An arginine stands among hydrophobic side chains near the N-terminus of the target, a bacterial bis(5'-adenosyl)-triphosphatase, marking the site addressed by a 92-residue minibinder.

Target sequence: MATVFERIIAGELPCAKVYEDDRVFAFMDAGQVNPGHVIVASKAPYETLMDADEATAAALMTAAWRIARAVEAAFAPAGMTVLQANRAAGWQTVPHLHLHVLPRHADDGVELVWPRKEPGLEKLRELAARIRL

Starting binder: MEIRRIRSEEELEEFIEEVEELDEEELEEFLDEQLPEGDLSVDLENSEGEPMRLYAFRQWNPRGRPALLLVSYRVDDPDGEADETYIEGKPR

Predicted structure:
């Protein structure tokens, strides 16, 4: 499956490029929910973070960090959201590994909300024990 | 309502109007049929007869439901602006 990001990275669709190296291609999000919103995409067509090799995962976060600093300096946003989503249930809209560097403002209409639960420390320890690194 | 048969800007506008009426389940079935590989491209003309290219991409919306992204641009001005249309299915 080819994605819109693959076409942009290949030069088959226009974009406003921000940064490029061997692993990363970054460009302005077309929607600009808030001015300065940047997409930081893997050049390799990984779908999710879990599919990527370690070097690509690290390169994406490093690029997002550099870009976030530059965006902050240029746009002076009230806040910044850096996020990465995987699969439809995780809110990934384009099935191609990317981070958002998203400038934020108090009333910008962007909502990131989840219900909190209180399972208790014993349950938390049980859950942690299942994660094998 | 076949993406592969779109040949003009007027046909594209008619297609968009029809697809925008689909609910989420109908849109999913449509995309399964029309975009089995996830994307395709079609050559067409704008209202002035200028060559255009249309890409259609299968995506998801923020609620994890199917979406269709249409991107069109003038072939003779690839550094110019592309027109994007994002279509979600109507909620059930």
């Amino acid at each position: 499956m080819a994605t819109v990001f693959e076409r942009i990275i290949a030069g088959e669709l226009p974009c406003a490029k921000v940064y490029e190296d061997d692993r990363v291609f970054a460009f302005m999000d077309a929607g600009q929910v808030n001015p300065g919103h940047v997409i930081v995409a893997s050049k390799a067509p990984y779908e999710t973070l879990m599919d990527a090799d370690e070097a690509t995962a690290a390169a994406l976060m490093t690029a997002a960090w550099r870009i976030a600093r530059a965006v902050e300096a240029a746009f002076a946003p009230a806040g910044m959201t850096v996020l990465q989503a995987n699969r439809a249930a995780g809110w990934q809209t384009v099935p191609h590994l990317h981070l958002h560097v998203l400038p934020r403002h108090a009333d910008d209409g962007v909502e990131l909300v989840w219900p909190r639960k209180e399972p208790g420390l014993e349950k938390l320890r049980e859950l942690a024990a299942r994660i094998r690194l | 309502m076949e993406i592969r048969r779109i040949r003009s800007e007027e046909e594209l506008e008619e297609f968009i109007e029809e697809v925008e009426e689909l609910d989420e389940e109908e849109l999913e079935e449509f995309l399964d049929e029309q975009l089995p590989e996830g994307d395709l491209s079609v050559d067409l003309e704008n209202s002035e007869g200028e060559p255009m290219r249309l890409y259609a991409f299968r995506q998801w919306n923020p609620r994890g439901r199917p979406a269709l992204l249409l991107v069109s641009y003038r072939v003779d001005d690839p550094d110019g602006e592309a027109d994007e249309t994002y279509i979600e299915g109507k909620p059930r």

All structures, and the effects of all swaps, are computational predictions rather than measurements. Initially, binder Asp39 forms a salt bridge with that arginine, Arg7. Binder Tyr55, Phe57, Leu69, Val71 and Tyr73 cover target Val4 and Leu13, while binder Trp60 and Pro62 reach the target's Thr93 loop. Each step modifies the incumbent, the best design so far.

## Step 1: W60V+P62Q

Predicted binding under W60V+P62Q is severely impaired. In the incumbent, Trp60 lies against target Ala88 and Pro95 and shares a backbone hydrogen bond with Thr93, which Pro62 also contacts. The variant cannot be placed reliably; valine may be too small to replace the indole, but either swap could be responsible.

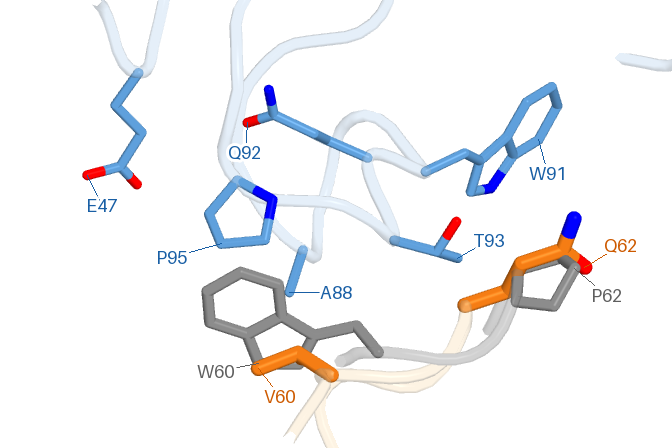
W60V+P62Q near target Ala88, Thr93 and Pro95, with old side chains gray, new ones orange and target residues blue. In every panel, a dashed line is a polar contact in that particular model; the text goes by what most predictions agree on, which may be fewer bonds.

## Step 2: E37D+E84Y

The E37D+E84Y variant is predicted to outperform the incumbent. Binder residue 37 only grazes target Met1 in either form, whereas Tyr84 settles against target Ala30, which Glu84 scarcely reaches. A ring plausibly suits this nonpolar neighbor better than a carboxylate, although its effect is not isolated. Both swaps are carried forward.

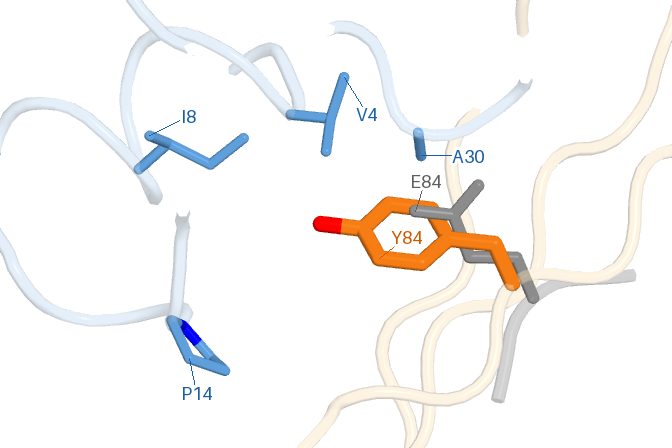
E84Y beside target Ile8, Pro14 and Ala30.

## Step 3: F57L+Y84L

Carrying F57L+Y84L, the design is expected to bind far more weakly. Incumbent Phe57 spans target Ala2, Thr3, Val4, Arg7 and Leu13, and Tyr84 covers Ala30. The variant has no dependable pose, perhaps because two smaller side chains surrender too much packing at once.

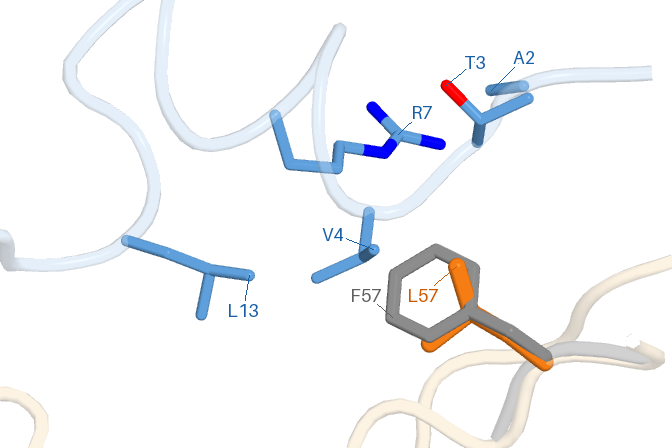
F57L overlaid on the incumbent's pose, with target Val4, Arg7 and Leu13.

## Step 4: D39E+F57L

The computed consequence of D39E+F57L is weakened binding. Glu39 keeps the salt bridge to target Arg7 while shifting from Ala2 to Met1, but Leu57 retains only Val4. Binder Trp60 also loses its Thr93 hydrogen bond and Pro95 contact. New contacts from binder Tyr73 and Tyr84 apparently do not compensate.

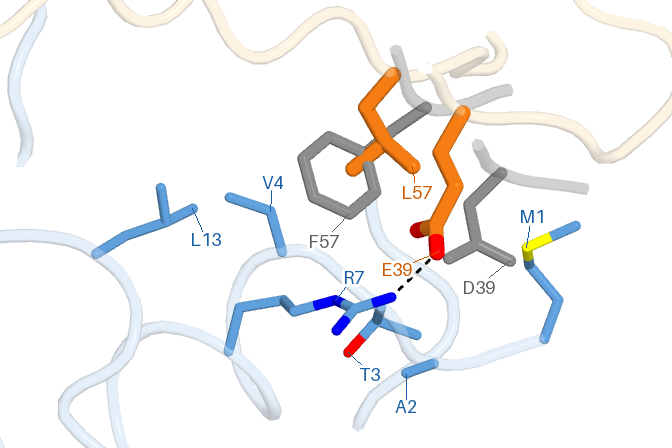
D39E+F57L around target Met1, Val4 and Arg7.

## Step 5: G38W+G64Y

Modelled binding under G38W+G64Y is greatly impaired. The binder's glycines lie at the fringe, near target Met1 and Ala88 respectively, and no convincing complex emerges once they are replaced. Such light contacts explain little; bulky rings may crowd the site or strain the backbone.

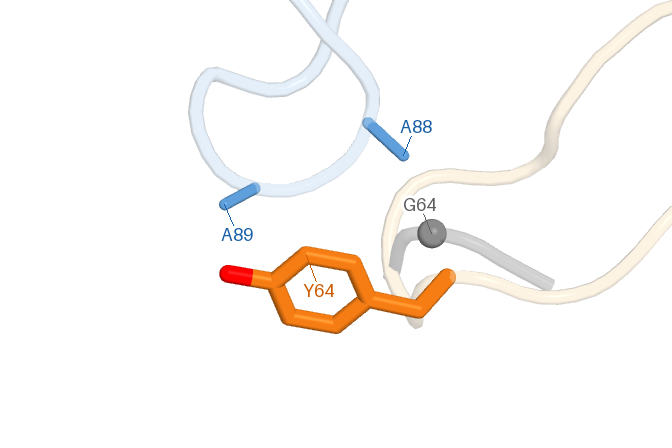
G64Y next to target Ala88 and Ala89.

## Step 6: F57Y+L69R

The F57Y+L69R variant performs far worse than the incumbent in prediction. It adds a hydroxyl to the ring beside target Arg7 and puts a charge where Leu69 meets target Val4. Arginine seems ill suited to that nonpolar contact, but the pose is too uncertain to confirm this.

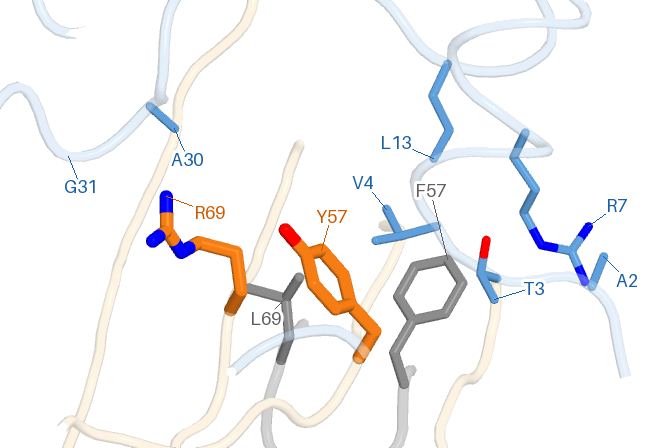
F57Y+L69R with target Val4, Arg7, Leu13 and Ala30.

## Step 7: F57Y+W60A

With F57Y+W60A, the design is predicted to be a much weaker binder. Tyr57 again replaces the phenylalanine over target Val4, while alanine removes the indole beside the Thr93 loop. No trustworthy placement results. The resemblance to step 1 suggests that bulk at binder position 60 matters.

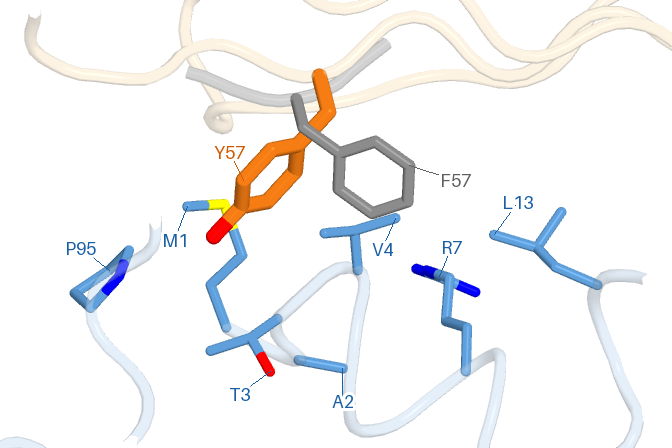
F57Y among target Thr3, Val4, Arg7 and Leu13.

## Step 8: D37F+Q59H

The expected consequence of D37F+Q59H is weaker binding. Phe37, like the aspartate, only brushes target Met1. His59 rests on target Val4 and Val94, which Gln59 hardly meets, and binder Tyr73 gains Pro14. However, binder Asp39 and Phe57 both lose Ala2, possibly offsetting these gains.

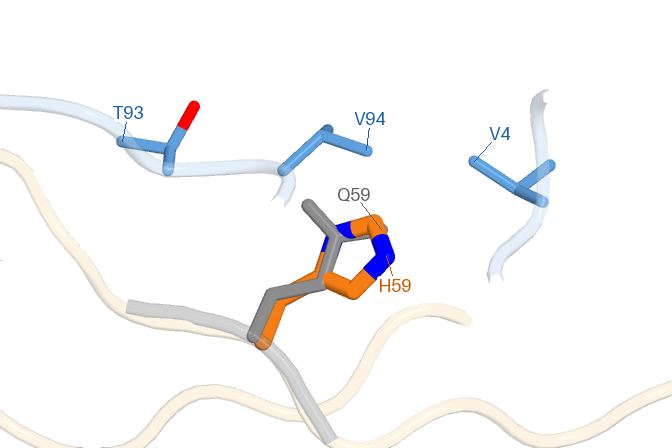
Q59H facing target Val4, Thr93 and Val94.

## Step 9: F57Y+P78F

Computed binding under F57Y+P78F is impaired. Tyr57 keeps target Thr3 and Val4 and hydrogen-bonds to Arg7, but gives up packing against Ala2, Arg7 and Leu13. Phe78 extends the proline's marginal contact across target Glu12, Leu13 and Pro14. These mixed changes do not clearly explain the decline.

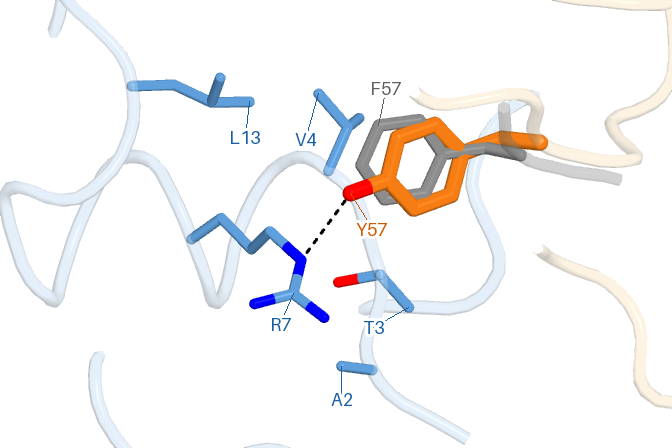
F57Y with target Thr3, Val4 and Arg7.

## Step 10: D39L+Q59D

The D39L+Q59D variant is predicted to fall far below the incumbent. Leu39 cannot form the salt bridge with target Arg7, and Asp59 brings a charge near nonpolar target Val4 and Val94. Either could explain why no well-defined complex appears.

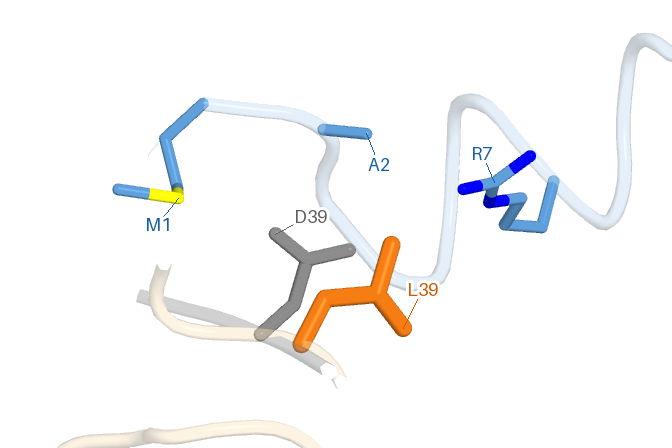
D39L beside target Met1, Ala2 and Arg7.

## Step 11: Q59H+P78V

Carrying Q59H+P78V, the design is modelled as a weaker binder. His59 replaces glancing contacts with packing against target Val4, Thr93, Val94 and Pro95, while Val78 loses the proline's faint touch on Pro14. As in step 8, more contact from histidine brings no net benefit, for reasons that remain unclear.

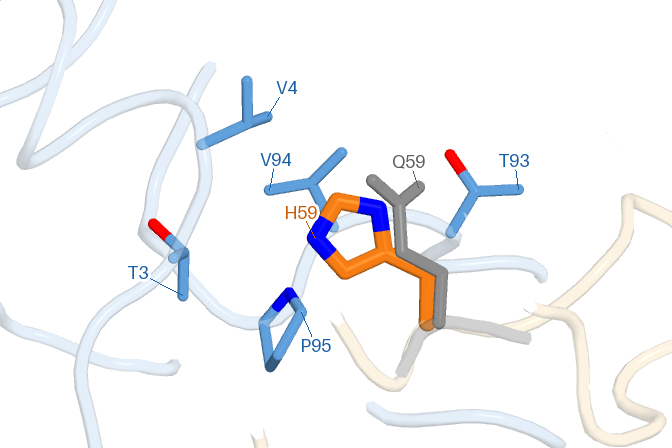
Q59H with target Val4, Thr93, Val94 and Pro95.

## Step 12: F57Y+P62V

The predicted consequence of F57Y+P62V is strengthened binding. Tyr57 keeps only target Thr3 and Val4, and Val62 largely relinquishes the proline's Thr93 packing and backbone hydrogen bond to Trp91. Elsewhere, binder Tyr55 gains Val4 and a hydrogen bond to Arg7, and Tyr73 gains Pro14. Since Tyr57 fares poorly with other partners, the benefit may reflect a resettling of the interface alongside Val62. Both swaps are kept.

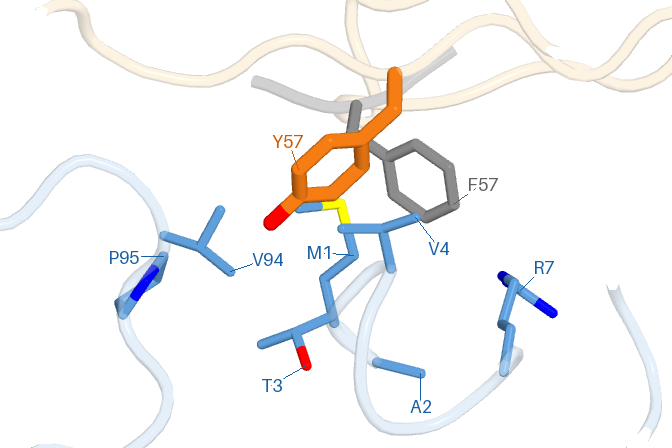
F57Y near target Thr3, Val4, Arg7 and Pro95.

## Step 13: Y55F+P78D

Expected binding under Y55F+P78D is sharply impaired, and the pose becomes unreliable. Phe55 lacks the hydroxyl that can hydrogen-bond to target Arg7. Binder Pro78 has no consistent target contact, so the lost bond is the simpler explanation, although aspartate could also disturb the binder's loop.

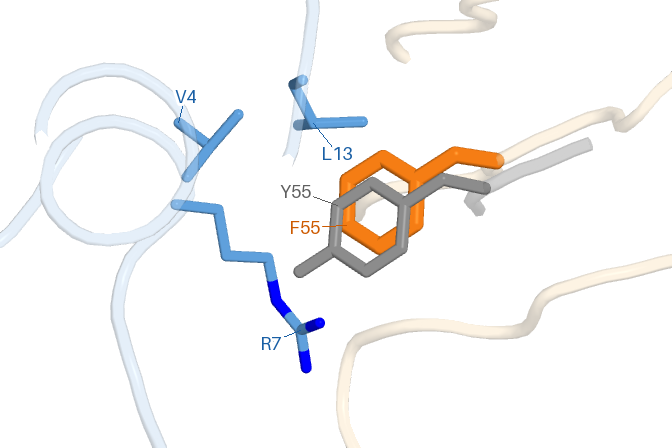
Y55F beside target Val4, Arg7 and Leu13.

## Step 14: Y57Q+Y73W

The Y57Q+Y73W variant is computed to perform better than the incumbent. Gln57 leaves target Thr3 and Val4 to contact Met1 and hydrogen-bond to the Ala2 backbone. Trp73 still covers target Leu13 and Pro14, without the tyrosine's bond to the Glu12 backbone. Binder Val62 gains Thr93 and Val71 gains Pro14, though Trp60 loses its backbone bond and Tyr55 leaves Val4. An amide may suit the target's terminal backbone, and an indole its hydrophobic patch. Both swaps are retained.

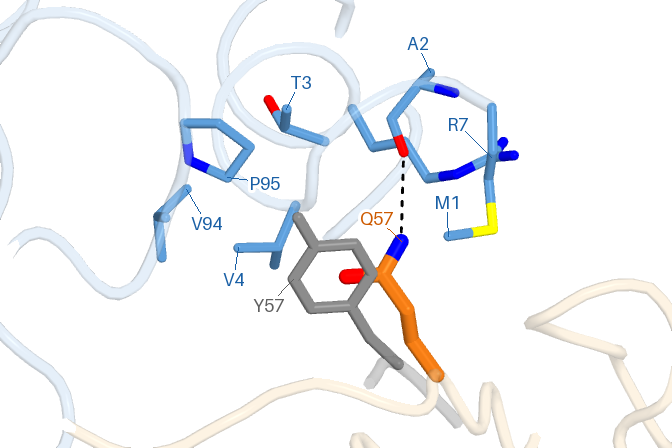
Y57Q with target Met1, Ala2, Thr3 and Val4.

## Step 15: W60S+V62W

With W60S+V62W, the design is predicted to bind more weakly. Incumbent Trp60 and Val62 both press on target Thr93; Ser60 merely skims it, and Trp62 meets Trp91 instead. Relocating the indole apparently fails to make up for uncovering Thr93.

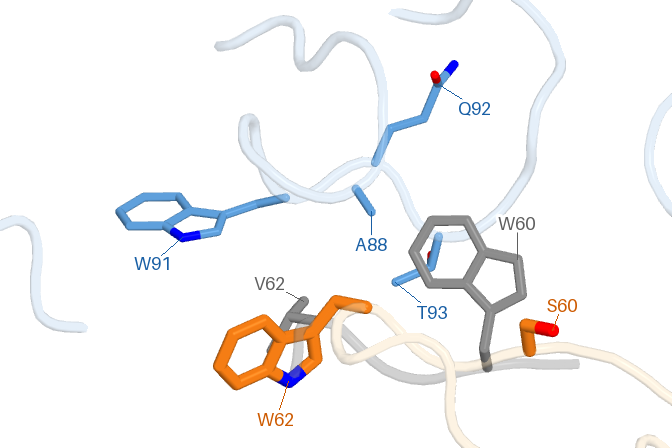
W60S+V62W along target Trp91, Gln92 and Thr93.

## Step 16: D39I+V62H

The modelled consequence of D39I+V62H is greatly weakened binding, with no credible pose. Isoleucine removes the carboxylate paired with target Arg7, and a polar ring replaces the valine against Thr93. The parallel with step 10 points to the salt bridge, though neither step isolates it.

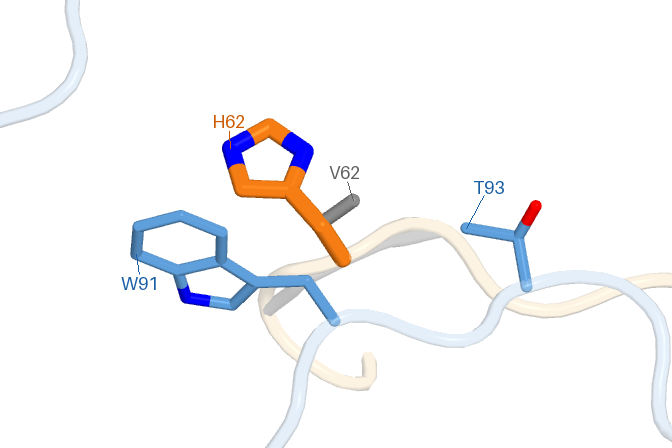
V62H near target Trp91 and Thr93.

## The resulting design

The best design comes from step 14 and carries E37D+F57Q+P62V+Y73W+E84Y. Its interface is modelled with confidence, and its predicted binding is far better than that of the start.

Final binder: MEIRRIRSEEELEEFIEEVEELDEEELEEFLDEQLPDGDLSVDLENSEGEPMRLYAQRQWNVRGRPALLLVSWRVDDPDGEADYTYIEGKPR

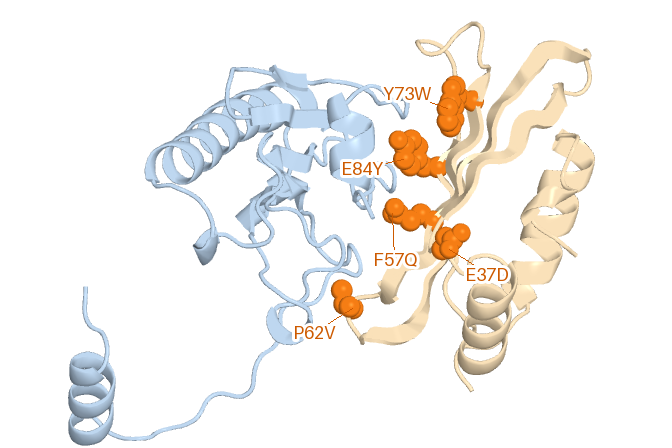
The final complex, with the target pale blue, the binder pale orange and side chains that differ from the start as orange spheres.

Because all swaps come in pairs, preferences at single positions are inferences. The predictions favor engaging target Arg7 through an aspartate at binder position 39 and a tyrosine at 55. Around this polar anchor they favor hydrophobic cover from the binder: Leu69 on Val4, Trp73 on Leu13 and Pro14, Val71 and Ala82 on Pro14, and Tyr84 on Ile8 and Ala30, with a hydrogen bond to the Pro14 backbone. Binder Trp60 and Val62 supply bulk against Thr93. Position 57 need not be aromatic, since glutamine can engage the target's N-terminal backbone.

The predictions disfavor designs that remove the charge at binder position 39 or the hydroxyl at 55, shrink 60, charge 69, put histidine or aspartate at 59, replace Pro78, or exchange Gly38 and Gly64 for large rings.